The target is a bacterial transferase hexapeptide repeat protein.

Target sequence: MSLPNIGDFIDSPNSLLLSLIGKLTPWQALSELESLIDKLLLGLDSQEYLINNKQAIHKSATIEPNAQLKGSMIIGSNCFIANGSLVRGGVILEANCTIGHCSELKTAFLFTGSKLAHLNFVGDSVIGSDVNIEGGAVIANYRNEWLDKEIQIFHKNQHIATGVLKFGALVGNHSRIGANAVIAPGAILSPNTIIRRGEAVDQYQNT

Starting nanobody, numbered sequentially rather than by an antibody scheme: DVQLQASGGGSVQAGGSLRLSCVASQNIANVPYLGWYRQVPGSQRERVALIIDWLIGYAGSVEGRFTISRDNAKNSIYLQMNNLKPEDSAVYYCRAYFSRQYWGQGTQVTVSS

This is the structural model for those sequences.
Amino acid sequence: MSLPNIGDFIDSPNSLLLSLIGKLTPWQALSELESLIDKLLLGLDSQEYLINNKQAIHKSATIEPNAQLKGSMIIGSNCFIANGSLVRGGVILEANCTIGHCSELKTAFLFTGSKLAHLNFVGDSVIGSDVNIEGGAVIANYRNEWLDKEIQIFHKNQHIATGVLKFGALVGNHSRIGANAVIAPGAILSPNTIIRRGEAVDQYQNT
Amino acid sequence: DVQLQASGGGSVQAGGSLRLSCVASQNIANVPYLGWYRQVPGSQRERVALIIDWLIGYAGSVEGRFTISRDNAKNSIYLQMNNLKPEDSAVYYCRAYFSRQYWGQGTQVTVSS
């Protein structure tokens, strides 16, 4: 079996979410994300979460004025969503996540403790625990430069077609994505990956 | 108007097994959220195992030892608990969503060292 399963890259102790999606590929899990949010909302404790219009926000989370929250989401305990940010397209944040000033998060899972610092775009991605994405870094989700837009990845010396038109990255635990780095669509990053500031990473084309 | 009847609890020595059952008074085939929770006196209820449509998930403390399953023909949800530890001692509750959430009455599990 050569497919990258989420559970091979992310370890989040006691995570129900990881237990649910850990045997899926990242693009399979992302395809189910909005439906999964709808079902998870059914089981959330209204004493712990403010639930309105398919958005569940843990009462301990901080949402600054002028943060834009669009669509379905679950925002876990002690998350911080800064002014000027945009969260859309289906999002689940586990505990202690940060979406920093003017960052955009679209269609994503963020596991415990992960942070978008400032001025980021991250789309159609699964972000592990304790990942830090420095200011200005981008995880792109669309192969604008390809004629055929199907996202392909490179994993275990194989080129694999995902069957989807949008997919950013699977980012393993404790990875550090440097300021203004650009991650091309279809990245599979092992735990503890360090991407240098300003680095352009394209795993599919650099093989 | 929906009843969940939980059973199968009891006392067992560490390393032992128990199987919990929860019978619903209505058809569970299209229920989108089924689960088992547990509670120790003085603590919050803890999610132990969950079925969401085709996805199954477990708390990390029980993964590999517990298995949740369903039998739609019997309107039943099960929790097979293997290699039990004293810290698994709790009242176990089944939960199901039938247009709103419903809870079983609980069944006590006691694991002695």

Every structure and effect described here comes from computation, and none has been confirmed by experiment.

Is the D53T, G57A candidate a poorer binder than its parent, the starting nanobody? Yes, it is predicted to be far poorer. In the parent's CDR2, D53 lies against target K39 and forms a salt bridge with it, while G57 grazes target L16, S19 and L20. Threonine replaces the acid with a neutral, branched side chain, and alanine adds a methyl group. The candidate has no reliable modelled pose, so its contacts cannot tell us which change matters. Both mutations are dropped.

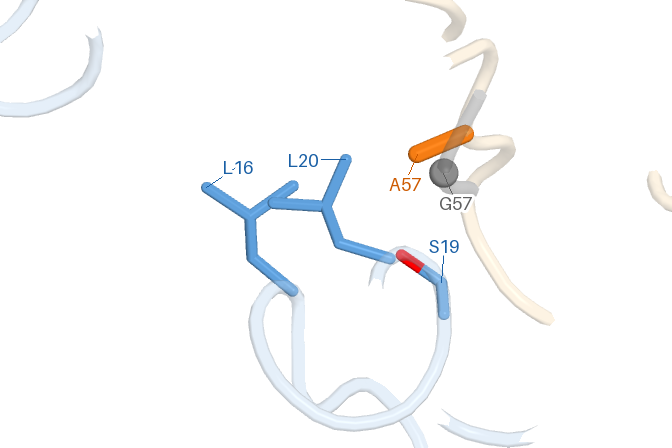
G57A beside target L16, S19 and L20, with the old side chain in gray, the new one in orange and target residues in blue. Throughout, dashed lines are the polar contacts of just the one model drawn; a bond that most other predictions lack is treated as absent in the text.

What do L50R and Y58F do to affinity for the target? They sharply reduce predicted affinity, and the parent stays. In CDR2, L50 rests on target L16, and Y58 makes a backbone hydrogen bond to target S19. Arginine brings a charge to a hydrophobic contact, which is plausibly costly, while phenylalanine removes only a hydroxyl. With no dependable pose for the pair, neither can be singled out.

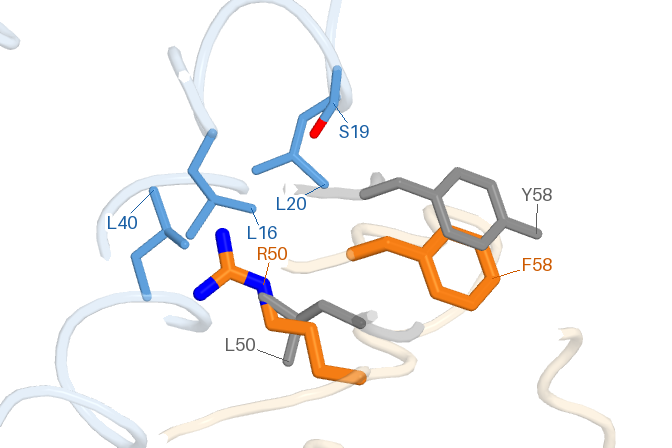
L50R and Y58F with target L16, S19, L20 and L40.

Would I52Y with Y58N disrupt binding? Yes, predicted binding is severely disrupted. The parent's I52 sits among target L20, L36, K39 and L40, a largely hydrophobic helical surface that suits a compact aliphatic side chain. Tyrosine may be too bulky there, though asparagine also removes the ring at binder position 58. The candidate cannot be placed with confidence and is discarded.

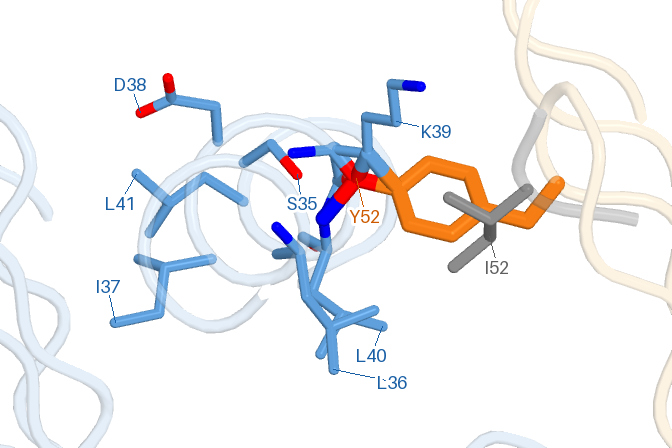
I52Y with the target stretch from S35 to L41.

Would swapping the parent for the G57N, Y97F candidate improve our hit? No, it is a large predicted setback. Asparagine puts a polar side chain where glycine lies close to target L16 and L20. In CDR3, Y97 leans on target L42, and phenylalanine keeps the ring but lacks the hydroxyl. Crowding at binder position 57 is a reasonable guess, but there is no trustworthy pose to check it against. The parent is unchanged.

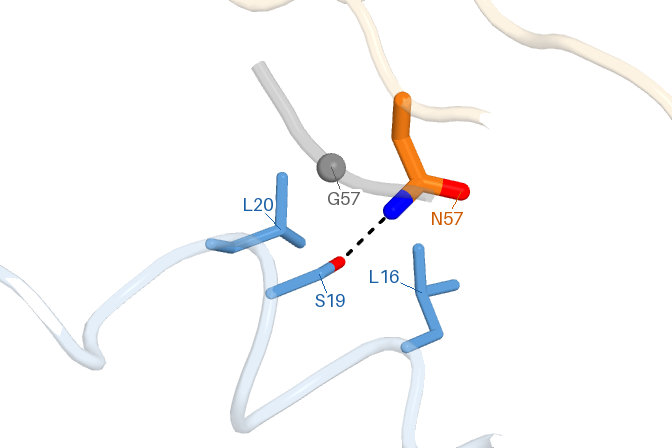
G57N near target L16, S19 and L20.

Is the W54Y, G57A candidate a poorer binder than the parent? No, it is predicted to be about equivalent. In CDR2, W54 packs against target E32, and Y54 keeps that contact while adding a hydrogen bond to the acid. A57 settles against target S19 and L20, which glycine only brushes. These additions bring no net gain, so the parent is retained. Since alanine can fit here, D53T becomes the likelier cause of the first candidate's decline.

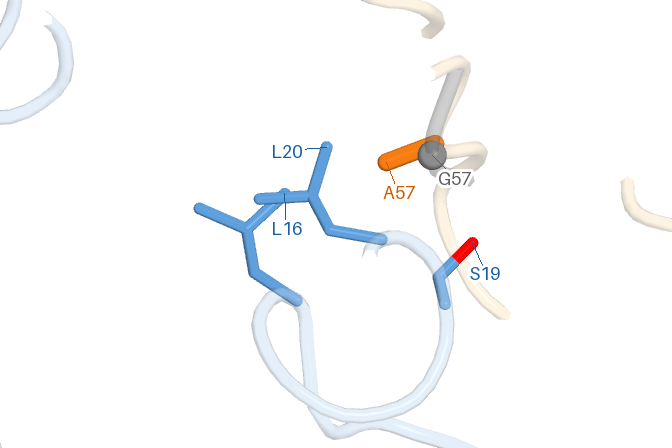
G57A with target L16, S19 and L20.

What happens to affinity with L50V and G57D? It falls steeply in the prediction, and neither mutation is kept. Valine is shorter than L50 and may not reach target L16, while aspartate places a charge near target L16 and L20. Either could weaken this hydrophobic patch, but the model offers no convincing pose to separate them.

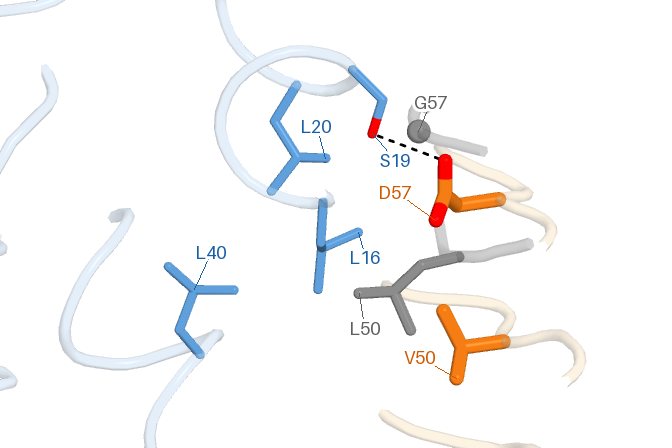
G57D and L50V with target L16, S19, L20 and L40.

Would L50M with Y97H disrupt binding? Yes, predicted binding is plainly weaker, so the parent stays. M50 reaches target L20 and L40 as well as the original partner, L16, and H97 still lies on target L42. The nanobody's framework residue R47 leaves target L16 and gains a hydrogen bond to the backbone of target G43. The contacts do not clearly explain the loss, although the more polar histidine may suit a leucine less well than tyrosine does.

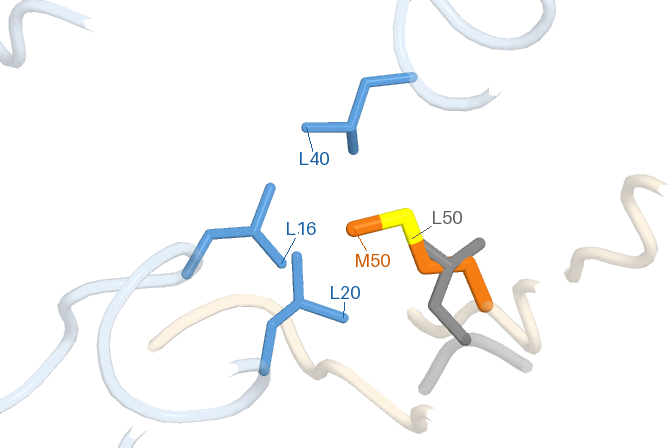
L50M with target L16, L20 and L40.

Would swapping the parent for the W54R, Q101M candidate improve our hit? Yes, it is a predicted improvement. Where W54 simply rests against target E32, R54 forms a salt bridge with it. In CDR3, Q101 hardly meets target L42, whereas the nonpolar M101 packs against it. Each new side chain complements its partner, positive against negative and hydrophobic against hydrophobic, though their shares of the gain are unknown. This candidate becomes the parent.

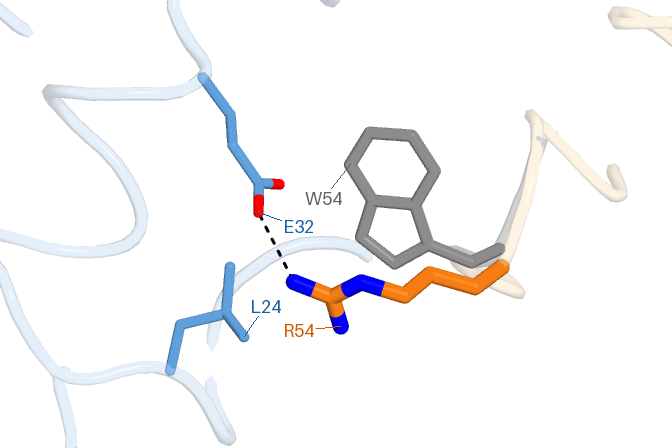
W54R with target L24 and E32.

Is the Y33D, L55H candidate a poorer binder than this new parent? Yes, far poorer by prediction, and it is set aside. In CDR1, Y33 covers target L42 and G43. In CDR2, L55 lightly touches target L20, I21, L24, E32 and L36. Both mutations put more polar groups against mostly nonpolar surfaces, which may explain why no reliable pose emerges.

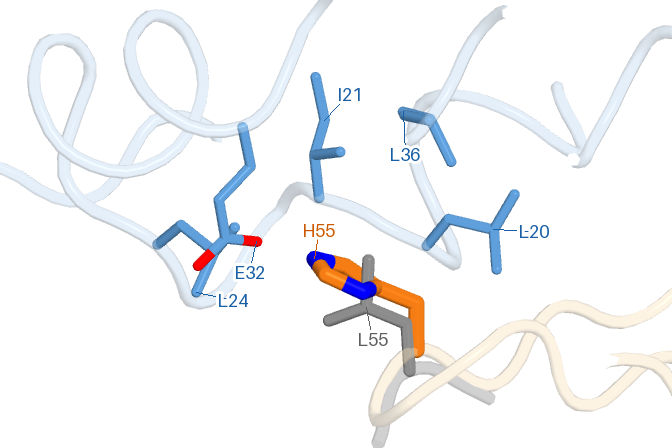
L55H superimposed on the parent's pose, with target L20, I21, L24, E32 and L36.

What do G57K and Y97L do to affinity? They greatly reduce predicted affinity, leaving the parent in place. Lysine brings a long, charged side chain next to target L16, S19 and L20, and leucine removes the aromatic ring that lies on target L42. The pose is too uncertain to read. Asparagine, aspartate and lysine at binder position 57 have all accompanied large losses, suggesting little tolerance for larger polar residues, although each came with a second mutation.

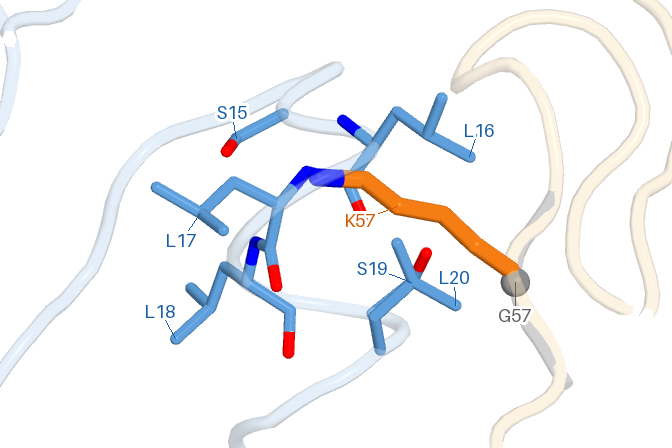
G57K superimposed on the parent's pose, with the target stretch from S15 to L20.

Would V31S with D53G disrupt binding? No, the pair enhances predicted binding and is carried forward in the new parent. In CDR1, neither V31 nor S31 makes steady contact with the target. G53 gives up the salt bridge to target K39 and only skims that residue, while the neighboring I52 gains contact with target L20. Glycine may let CDR2 settle more comfortably, which branched threonine might not allow, but an indirect contribution from V31S remains possible. The salt bridge appears dispensable in this setting.

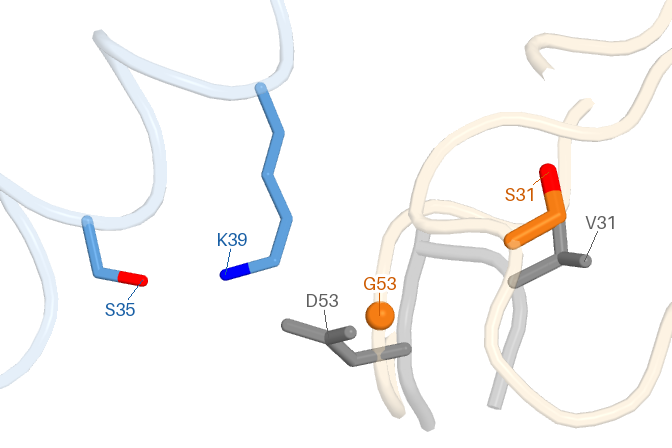
D53G and V31S with target S35 and K39.

Would swapping the parent for the R54K, L55A candidate improve our hit? No, the prediction is a major setback, and the parent is kept. Despite its positive charge, K54 holds no steady target contact, so the salt bridge to target E32 disappears. A55 grazes only target L20, losing leucine's light contacts with target I21, L24, E32 and L36. A new backbone hydrogen bond between binder S61 and target N14 does not compensate. Arginine's reach and leucine's bulk may both matter.

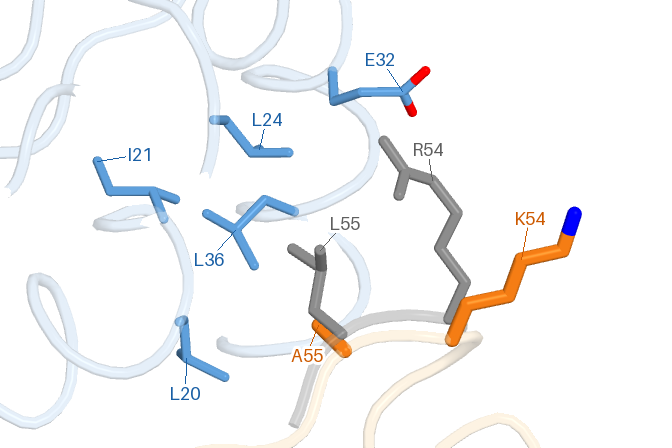
L55A and R54K with target L20, I21, L24, E32 and L36.

Is the P32S, I52Y candidate a poorer binder than the parent? Yes, it is expected to be much poorer, and it is not kept. In CDR1, P32 lies against target K39 and L42, and serine gives up its rigid, nonpolar ring. Tyrosine again replaces I52, which now nestles against target L20, K39 and L40. Both candidates carrying I52Y lack a credible pose, which suggests a poor fit for the large ring without clearing P32S.

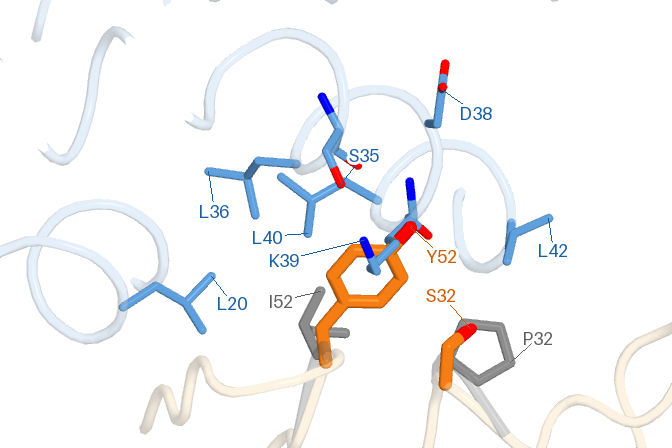
I52Y and P32S superimposed on the parent's pose, with target residues including L20, L36, K39, L40 and L42.

What do L55T and I56V do to affinity? They lower predicted affinity a great deal, so the parent stands. Like alanine, T55 retains only a faint contact with target L20. Next door in CDR2, V56 brushes target S19 and L20 just as I56 does. Binder R95 gains packing on target G43, while binder P32 loses it on target K39. Two losses involving shorter residues at binder position 55 suggest that leucine's light contacts matter more than they appear to.

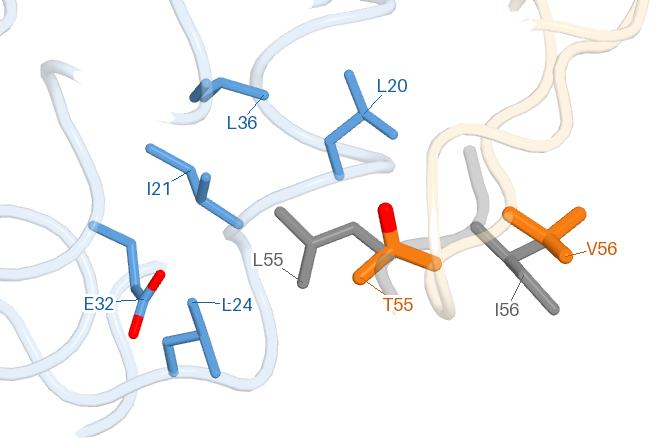
L55T and I56V with target L20, I21, L24, E32 and L36.

Would Y33E with L55M disrupt binding? Yes, predicted binding is badly disrupted, and the parent remains. M55 packs against target L20, E32 and L36 more closely than leucine does. E33, however, only skims target K39, L42 and G43, where tyrosine rests firmly on the latter two. Losing that ring is the likelier cause, consistent with the Y33D candidate, although L55M is never tested alone.

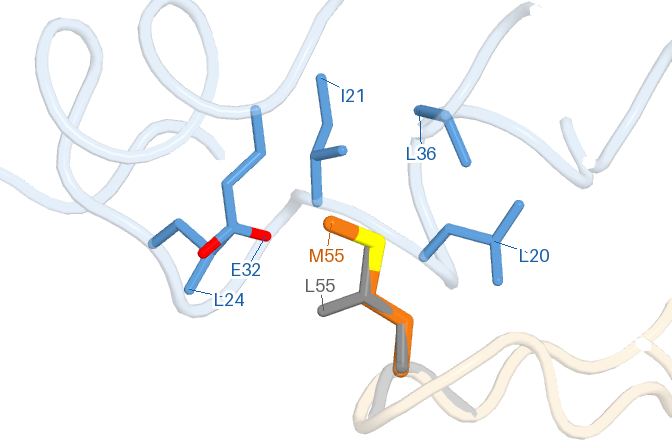
L55M with target L20, I21, L24, E32 and L36.

The best design overall carries V31S, D53G, W54R and Q101M. Its modelled interface is confident, and it is predicted to bind far better than the starting nanobody.

Final sequence: DVQLQASGGGSVQAGGSLRLSCVASQNIANSPYLGWYRQVPGSQRERVALIIGRLIGYAGSVEGRFTISRDNAKNSIYLQMNNLKPEDSAVYYCRAYFSRMYWGQGTQVTVSS

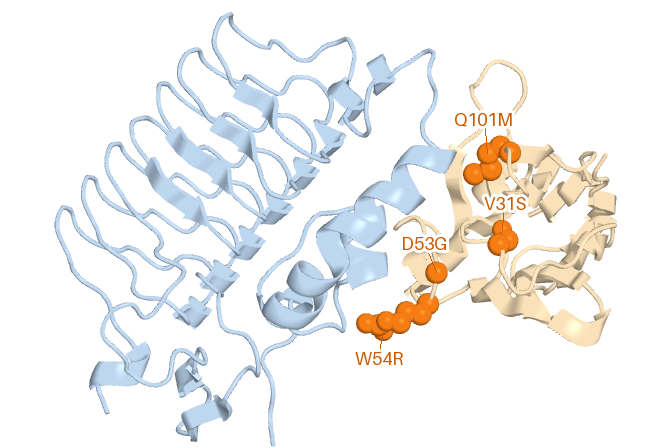
The final complex, with the target in pale blue, the nanobody in pale orange and side chains that differ from the start as orange spheres.

The predictions favor a binder that covers this target's leucine-rich helices with well-fitted hydrophobic side chains. In CDR2, that means L50 on target L16, I52 against target L20, K39 and L40, and leucine's bulk at position 55. Around target L42, they favor the binder's P32, aromatic Y33 and Y97, and nonpolar M101. At binder position 54, arginine is the preferred partner for target E32. Glycine suits binder position 53, and position 57 appears to need glycine or at most alanine. The best design also keeps binder R47 on target L16, binder Y58's backbone hydrogen bond to target S19, and binder R95's hydrogen bond to the backbone of target G43.

The predictions disfavor acids at binder position 33, arginine or valine at 50, tyrosine at 52, threonine at 53, short or polar residues at 55, and larger polar residues at 57. Lysine looks a poor substitute for R54. Because every mutation is tested in a pair, these preferences are inferences about individual positions, and extra contacts alone do not guarantee better predicted binding.